# Mutations in an antibody Fv designed against YabP

The target is sporulation protein YabP from a Bacillota bacterium.

Target sequence: MKGVLLLDDKKVAGNKHEVVLLNRERLTVDGIINVESFDEHEAILETEAGVLEIRGRQLHVKELNVDVGSLIIEGFIQSLEYTAEPGSKRKGLFGRLLK

Starting Fv, numbered sequentially along each chain: VH: EVKLEESGGGLVQPGGSMKLSCAASGFSVKNNGVDWVRQSPEKGLEWVAEIKKPSKNSAIHYAESVKGRFTVSRDDSKSSVYLQMNSLRAEDTGIYYCSGLTRNYWGQGTLVTVSA VL: QVVLTQSPGIMSASPGEKVTITCSASSSVDYIYWFQQKPGTSPKLWIYSTSKLASGVPARFRGSGSGTSYSLTISRMEAEDAATYYCQQHENYPSTFGGGTKLEIK

Every structure and effect on binding described here comes from computation rather than experiment.

## VH p.Asn31Lys and VL p.Tyr48Thr

In the variant with VH p.Asn31Lys and VL p.Tyr48Thr, predicted recognition of YabP is far poorer than in the starting design. Originally, VH Asn31 in CDR-H1 hydrogen-bonds to target Glu36 and Ser37, while framework VL Tyr48 rests against target His60 and hydrogen-bonds to Glu74. The variant cannot be placed reliably, so its contacts are unknown.

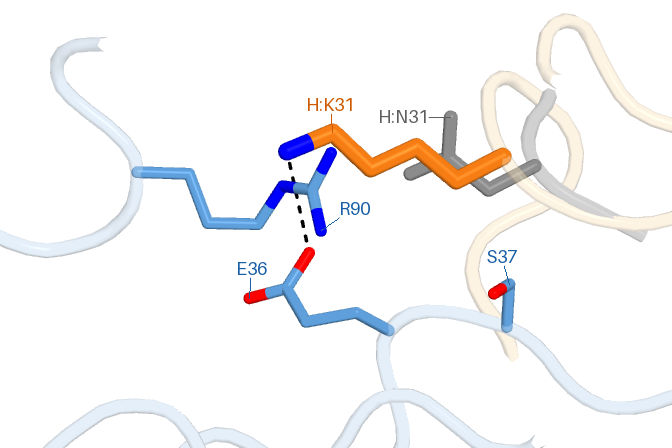
VH p.Asn31Lys near target Glu36 and Ser37, with the old side chain gray, the new one orange and target residues blue. Only one of the repeated predictions is pictured each time, with dashes for its possible hydrogen bonds; the description keeps to bonds found in a majority of the models.

## VL p.Ser49Arg and VL p.Ser55Arg

In this model, VL p.Ser49Arg and p.Ser55Arg appear to leave the Fv much worse at binding. Both CDR-L2 serines graze the target, the first at Gln58 and the second at Lys62 and Glu63. No dependable complex emerges; these sites may not accommodate two long, positive side chains.

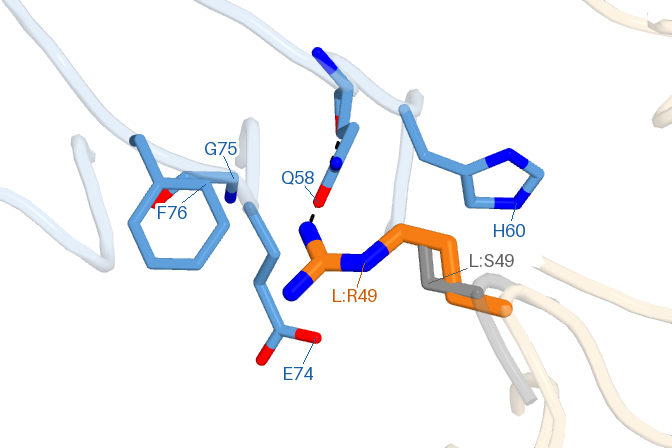
VL p.Ser49Arg near target Gln58, His60, Glu74 and Phe76.

## VH p.Asn32Phe and VH p.Thr102Gln

The binder with VH p.Asn32Phe and p.Thr102Gln is predicted to outbind the starting design, and both mutations are carried forward. In CDR-H3, VH Thr102 lies against target Phe38, Asp39 and Glu40. The longer glutamine contacts target Phe38 and His60, hydrogen-bonds to the backbone of Leu59 and Val61, and bonds to His60 through its own backbone.

In CDR-H1, VH Phe32 gives up the asparagine's bonds to the target backbone at Glu36 and Phe38, and only brushes Phe38. The glutamine thus seems the likelier source of the gain, although neither mutation is tested alone.

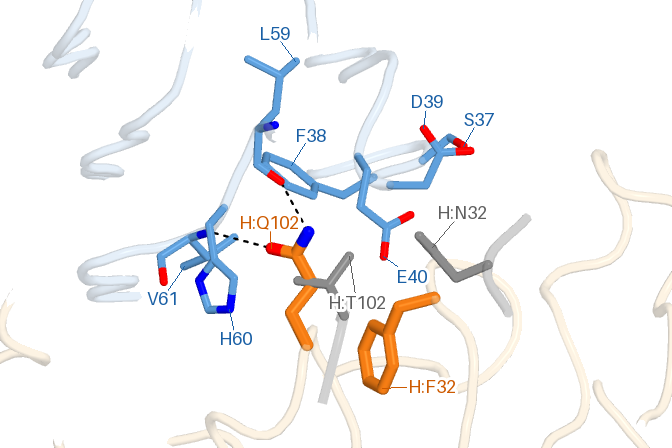
VH p.Thr102Gln and p.Asn32Phe with target Phe38, Leu59, His60 and Val61.

## VH p.Ser55Asn and VL p.Tyr48Leu

Combining VH p.Ser55Asn with VL p.Tyr48Leu sharply reduces predicted affinity relative to the best design so far. VH Ser55 in CDR-H2 scarcely reaches target Ser37, whereas VL Tyr48 meets target His60, Lys62 and Glu74. Leucine lacks the tyrosine's ring and hydroxyl, which may be why no reliable binding mode is found.

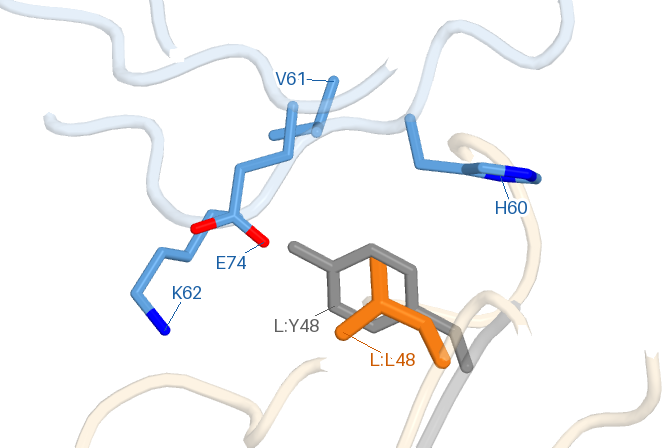
VL p.Tyr48Leu beside target His60, Lys62 and Glu74.

## VH p.Lys53Arg and VL p.Tyr48Thr

With VH p.Lys53Arg and VL p.Tyr48Thr, modelled recognition is far poorer than in the best design so far. VH Lys53 in CDR-H2 forms a salt bridge with target Asp39 and hydrogen-bonds to Ser37 and the Phe38 backbone. Arginine keeps the charge, so suspicion falls again on losing VL Tyr48, but the complex is too uncertain to inspect.

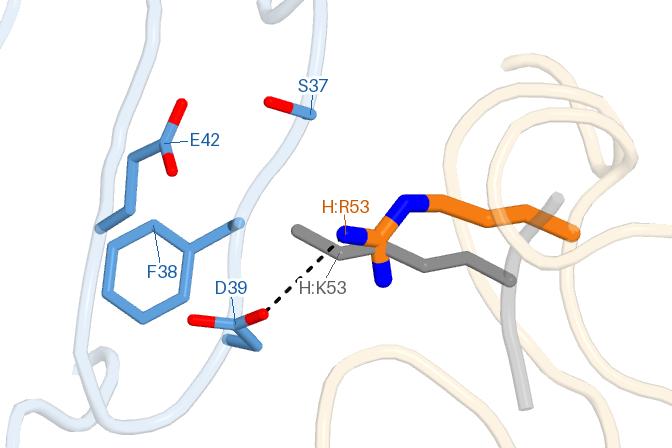
VH p.Lys53Arg beside target Ser37, Phe38, Asp39 and Glu42.

## VH p.Phe27Leu and VH p.Gly33Ala

In the model, VH p.Phe27Leu and p.Gly33Ala appear to improve binding, and both CDR-H1 mutations join the best design so far. VH Phe27 contacts target Val35, while leucine also reaches Leu64 and Val66, suggesting that a branched side chain fits this aliphatic patch better. VH Tyr105 also gains a hydrogen bond to the target Leu64 backbone. VH position 33 makes no lasting contact before or after, so any contribution is probably indirect.

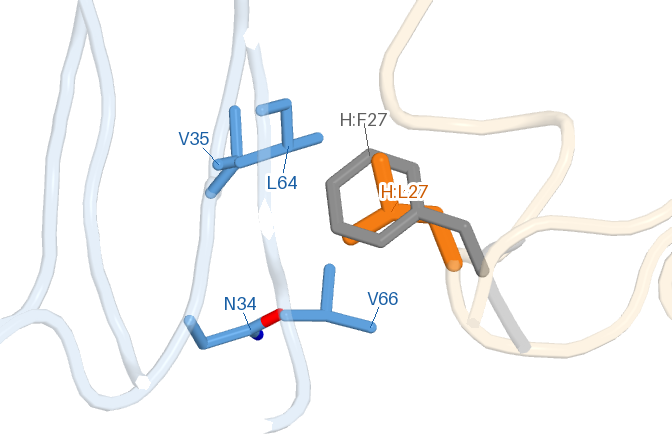
VH p.Phe27Leu among target Val35, Leu64 and Val66.

## VH p.Phe32Arg and VL p.Tyr31His

The binder with VH p.Phe32Arg and VL p.Tyr31His is predicted to fall far short of the best design so far. Unlike the loosely engaged phenylalanine, VH Arg32 contacts target Val35 and hydrogen-bonds to its backbone, but VH Asn31 loses its own bond there. In CDR-L1, histidine keeps little of the tyrosine's contact with target Gln58. These losses may outweigh the new bond.

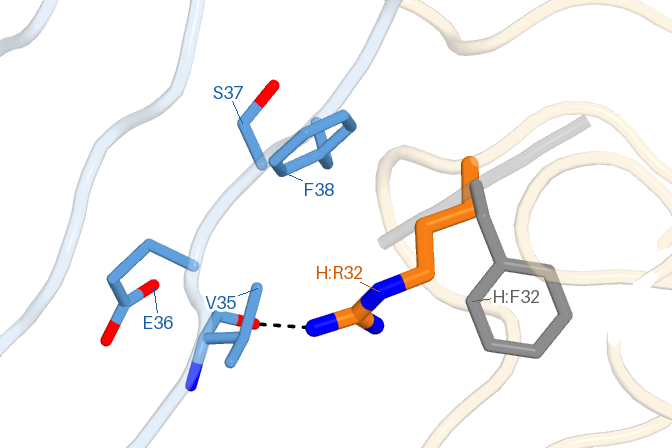
VH p.Phe32Arg alongside target Val35 to Phe38.

## VL p.Tyr31Val and VL p.Ala54Gly

Together, VL p.Tyr31Val and p.Ala54Gly lower predicted affinity. Valine loses the tyrosine's contact with target Gln58, probably for lack of reach. VL position 54 in CDR-L2 skims target Lys62 either way, though glycine could loosen the loop.

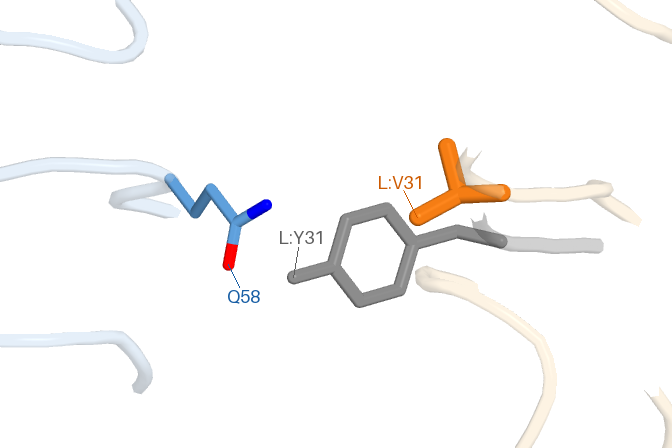
VL p.Tyr31Val near target Gln58.

## VH p.Asn104Ile and VL p.Ser55Asn

In the variant with VH p.Asn104Ile and VL p.Ser55Asn, computed recognition is poorer than in the best design so far. In CDR-H3, isoleucine trades a hydrogen bond to the target Val61 backbone for packing against His60 and Val61. VL Asn55 still touches target Glu63 but lacks the serine's hydrogen bond. Either the hydrophobic branch or the lost polar contacts could be responsible.

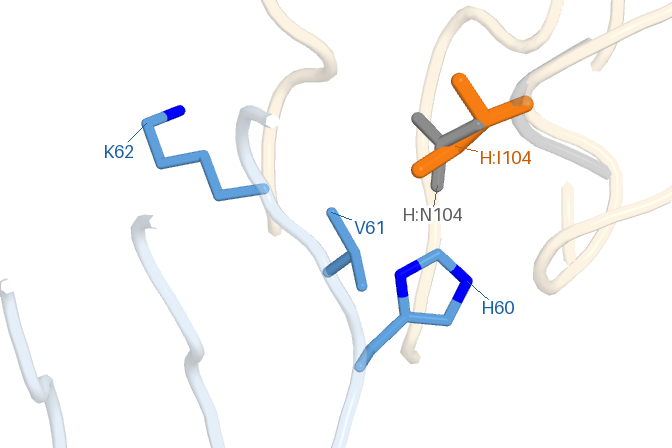
VH p.Asn104Ile beside target His60, Val61 and Lys62.

## VH p.Gln102Pro and VL p.Tyr48Glu

As modelled, VH p.Gln102Pro and VL p.Tyr48Glu leave the Fv much worse at binding, with no trustworthy placement. Proline has neither a side-chain amide nor a backbone NH to offer target Leu59 to Val61. Glutamate would bring a negative charge toward target Glu74, the tyrosine's hydrogen-bond partner.

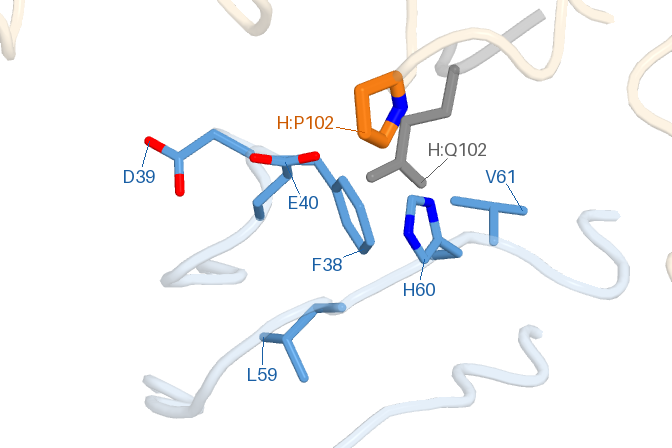
VH p.Gln102Pro with target Phe38, Leu59, His60 and Val61.

## VH p.Arg103Glu and VH p.Asn104Gly

The binder with VH p.Arg103Glu and p.Asn104Gly is expected to underperform the best design so far by a wide margin. VH Arg103 has no stable target contact at this stage, while VH Asn104 bonds to the target Val61 backbone. Repulsion from target Glu40 or a floppier CDR-H3 is conceivable, but the variant's position is too uncertain to tell.

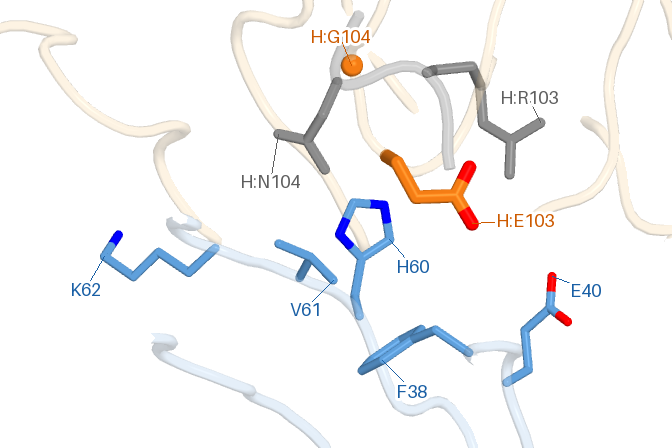
VH p.Arg103Glu and p.Asn104Gly, laid onto the earlier design's pose, near target Glu40, His60 and Val61.

## VH p.Leu27Met and VL p.Tyr31Phe

Pairing VH p.Leu27Met with VL p.Tyr31Phe is predicted to be roughly affinity-neutral, and neither is kept. Methionine retains contact with target Val35 but not Leu64 or Val66. Phenylalanine lies against target Gln58 as tyrosine does, suggesting that the ring matters more than the hydroxyl here.

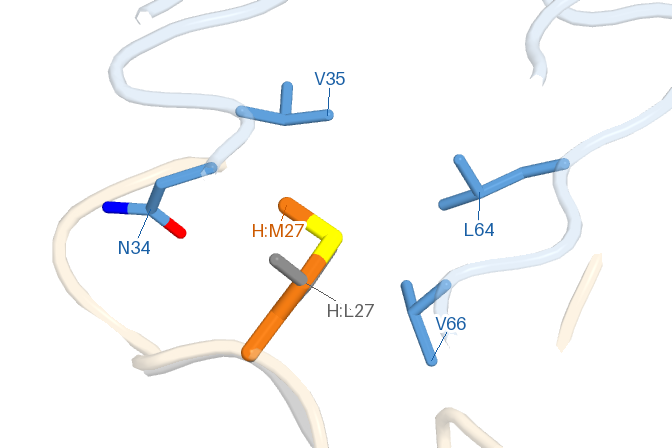
VH p.Leu27Met near target Val35, Leu64 and Val66.

## VH p.Leu101Trp and VL p.Ser55His

With VH p.Leu101Trp and VL p.Ser55His, predicted recognition is far poorer than in the best design so far. In CDR-H3, tryptophan keeps the leucine's contacts with target Val61 and Leu64 but exchanges Phe38 for Val35. VH Leu27 loses target Val35, and VH Tyr105 loses its bond to the target backbone. Since histidine preserves the serine's contacts with target Glu63, crowding by tryptophan is a plausible cause.

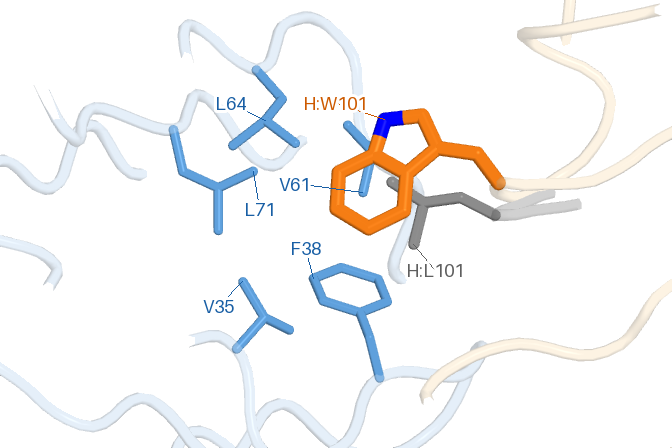
VH p.Leu101Trp among target Val35, Phe38, Val61 and Leu64.

## VH p.Lys56Leu and VL p.Tyr48Val

In this model, VH p.Lys56Leu and VL p.Tyr48Val appear to weaken binding. Leucine removes a CDR-H2 salt bridge to target Asp39. Valine still meets target His60 but loses the tyrosine's contacts with Lys62 and Glu74. Each mutation thus deprives an acidic target residue of a partner, and both may contribute.

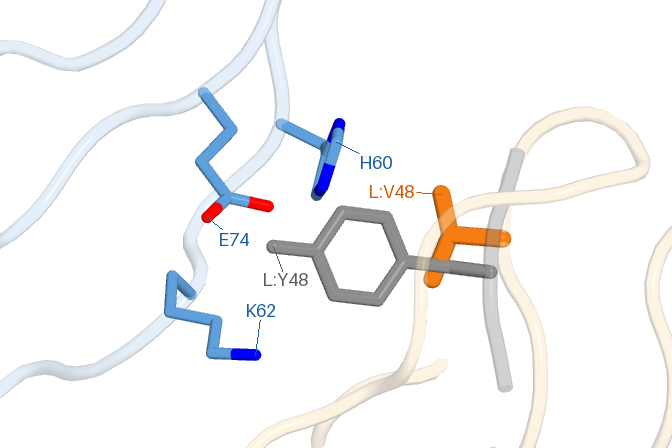
VL p.Tyr48Val beside target His60, Lys62 and Glu74.

## VH p.Asn104Ser and VL p.Leu53Tyr

The binder with VH p.Asn104Ser and VL p.Leu53Tyr is predicted to outbind the best design so far, and both mutations are kept. Serine gives up the bond to the target Val61 backbone and only grazes His60 and Val61. In CDR-L2, tyrosine bonds through its backbone to target Lys62, just as leucine does. The contacts do not explain the gain.

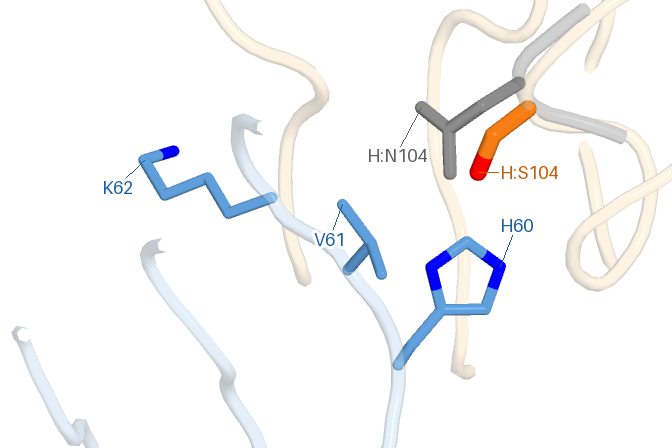
VH p.Asn104Ser near target His60, Val61 and Lys62.

## VH p.Leu101Gly and VL p.Tyr53Gln

Together, VH p.Leu101Gly and VL p.Tyr53Gln greatly reduce computed affinity. Glycine retains almost none of the leucine's packing against target Phe38, and VL Gln53 loses the backbone hydrogen bond to target Lys62. Either the uncovered hydrophobic surface or the missing bond could account for the decline.

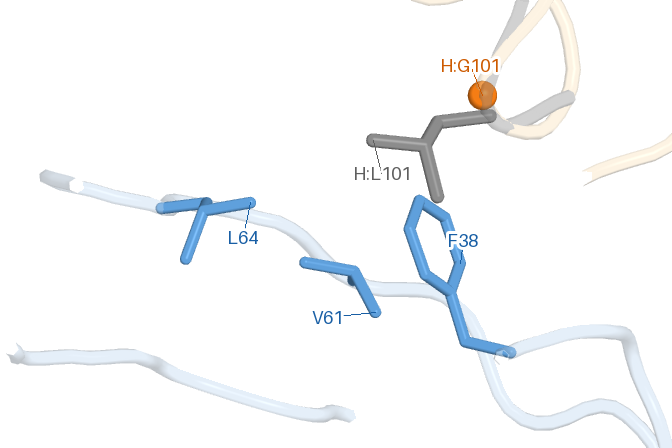
VH p.Leu101Gly near target Phe38, Val61 and Leu64.

## The final design and what YabP favors

The best design overall carries VH p.Phe27Leu, p.Asn32Phe, p.Gly33Ala, p.Thr102Gln and p.Asn104Ser, with VL p.Leu53Tyr. It is predicted to bind far better than the starting Fv.

Final sequence: VH: EVKLEESGGGLVQPGGSMKLSCAASGLSVKNFAVDWVRQSPEKGLEWVAEIKKPSKNSAIHYAESVKGRFTVSRDDSKSSVYLQMNSLRAEDTGIYYCSGLQRSYWGQGTLVTVSA VL: QVVLTQSPGIMSASPGEKVTITCSASSSVDYIYWFQQKPGTSPKLWIYSTSKYASGVPARFRGSGSGTSYSLTISRMEAEDAATYYCQQHENYPSTFGGGTKLEIK

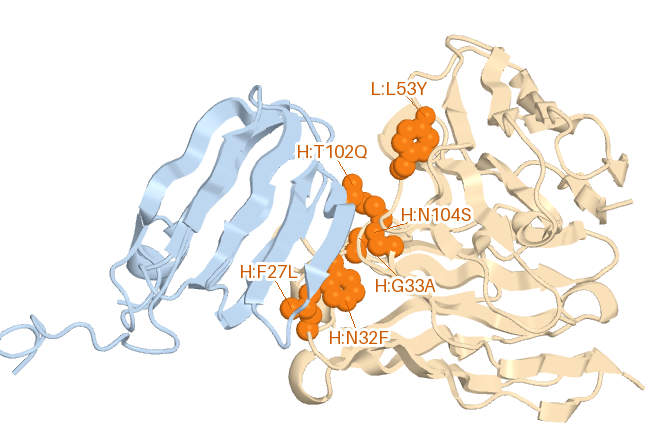
The final complex, with the target pale blue, the binder pale orange and side chains that differ from the start as orange spheres.

Because the mutations come in pairs, preferences at single positions remain inferences. The predictions favor medium-sized hydrophobic side chains at VH 27, against target Val35 and Val66, and at VH 101, against target Phe38. They favor glutamine at VH 102 for hydrogen bonds around target Leu59 and His60, while VH Asn31 and Tyr105 also engage the target backbone. Lysines at VH 53 and 56 complement target Asp39. In VL, the preferred residues are Tyr48 across target His60, Lys62 and Glu74, a tyrosine or phenylalanine at position 31 against target Gln58, and serines at 49 and 55 that hydrogen-bond to target Gln58 and Glu63.

The most consistent warning concerns VL Tyr48, since every variant that replaces it is predicted to bind worse. The predictions also disfavor variants with tryptophan or glycine at VH 101, proline at VH 102, glutamate and glycine at VH 103 and 104, or larger side chains in place of VL Ser49 and Ser55.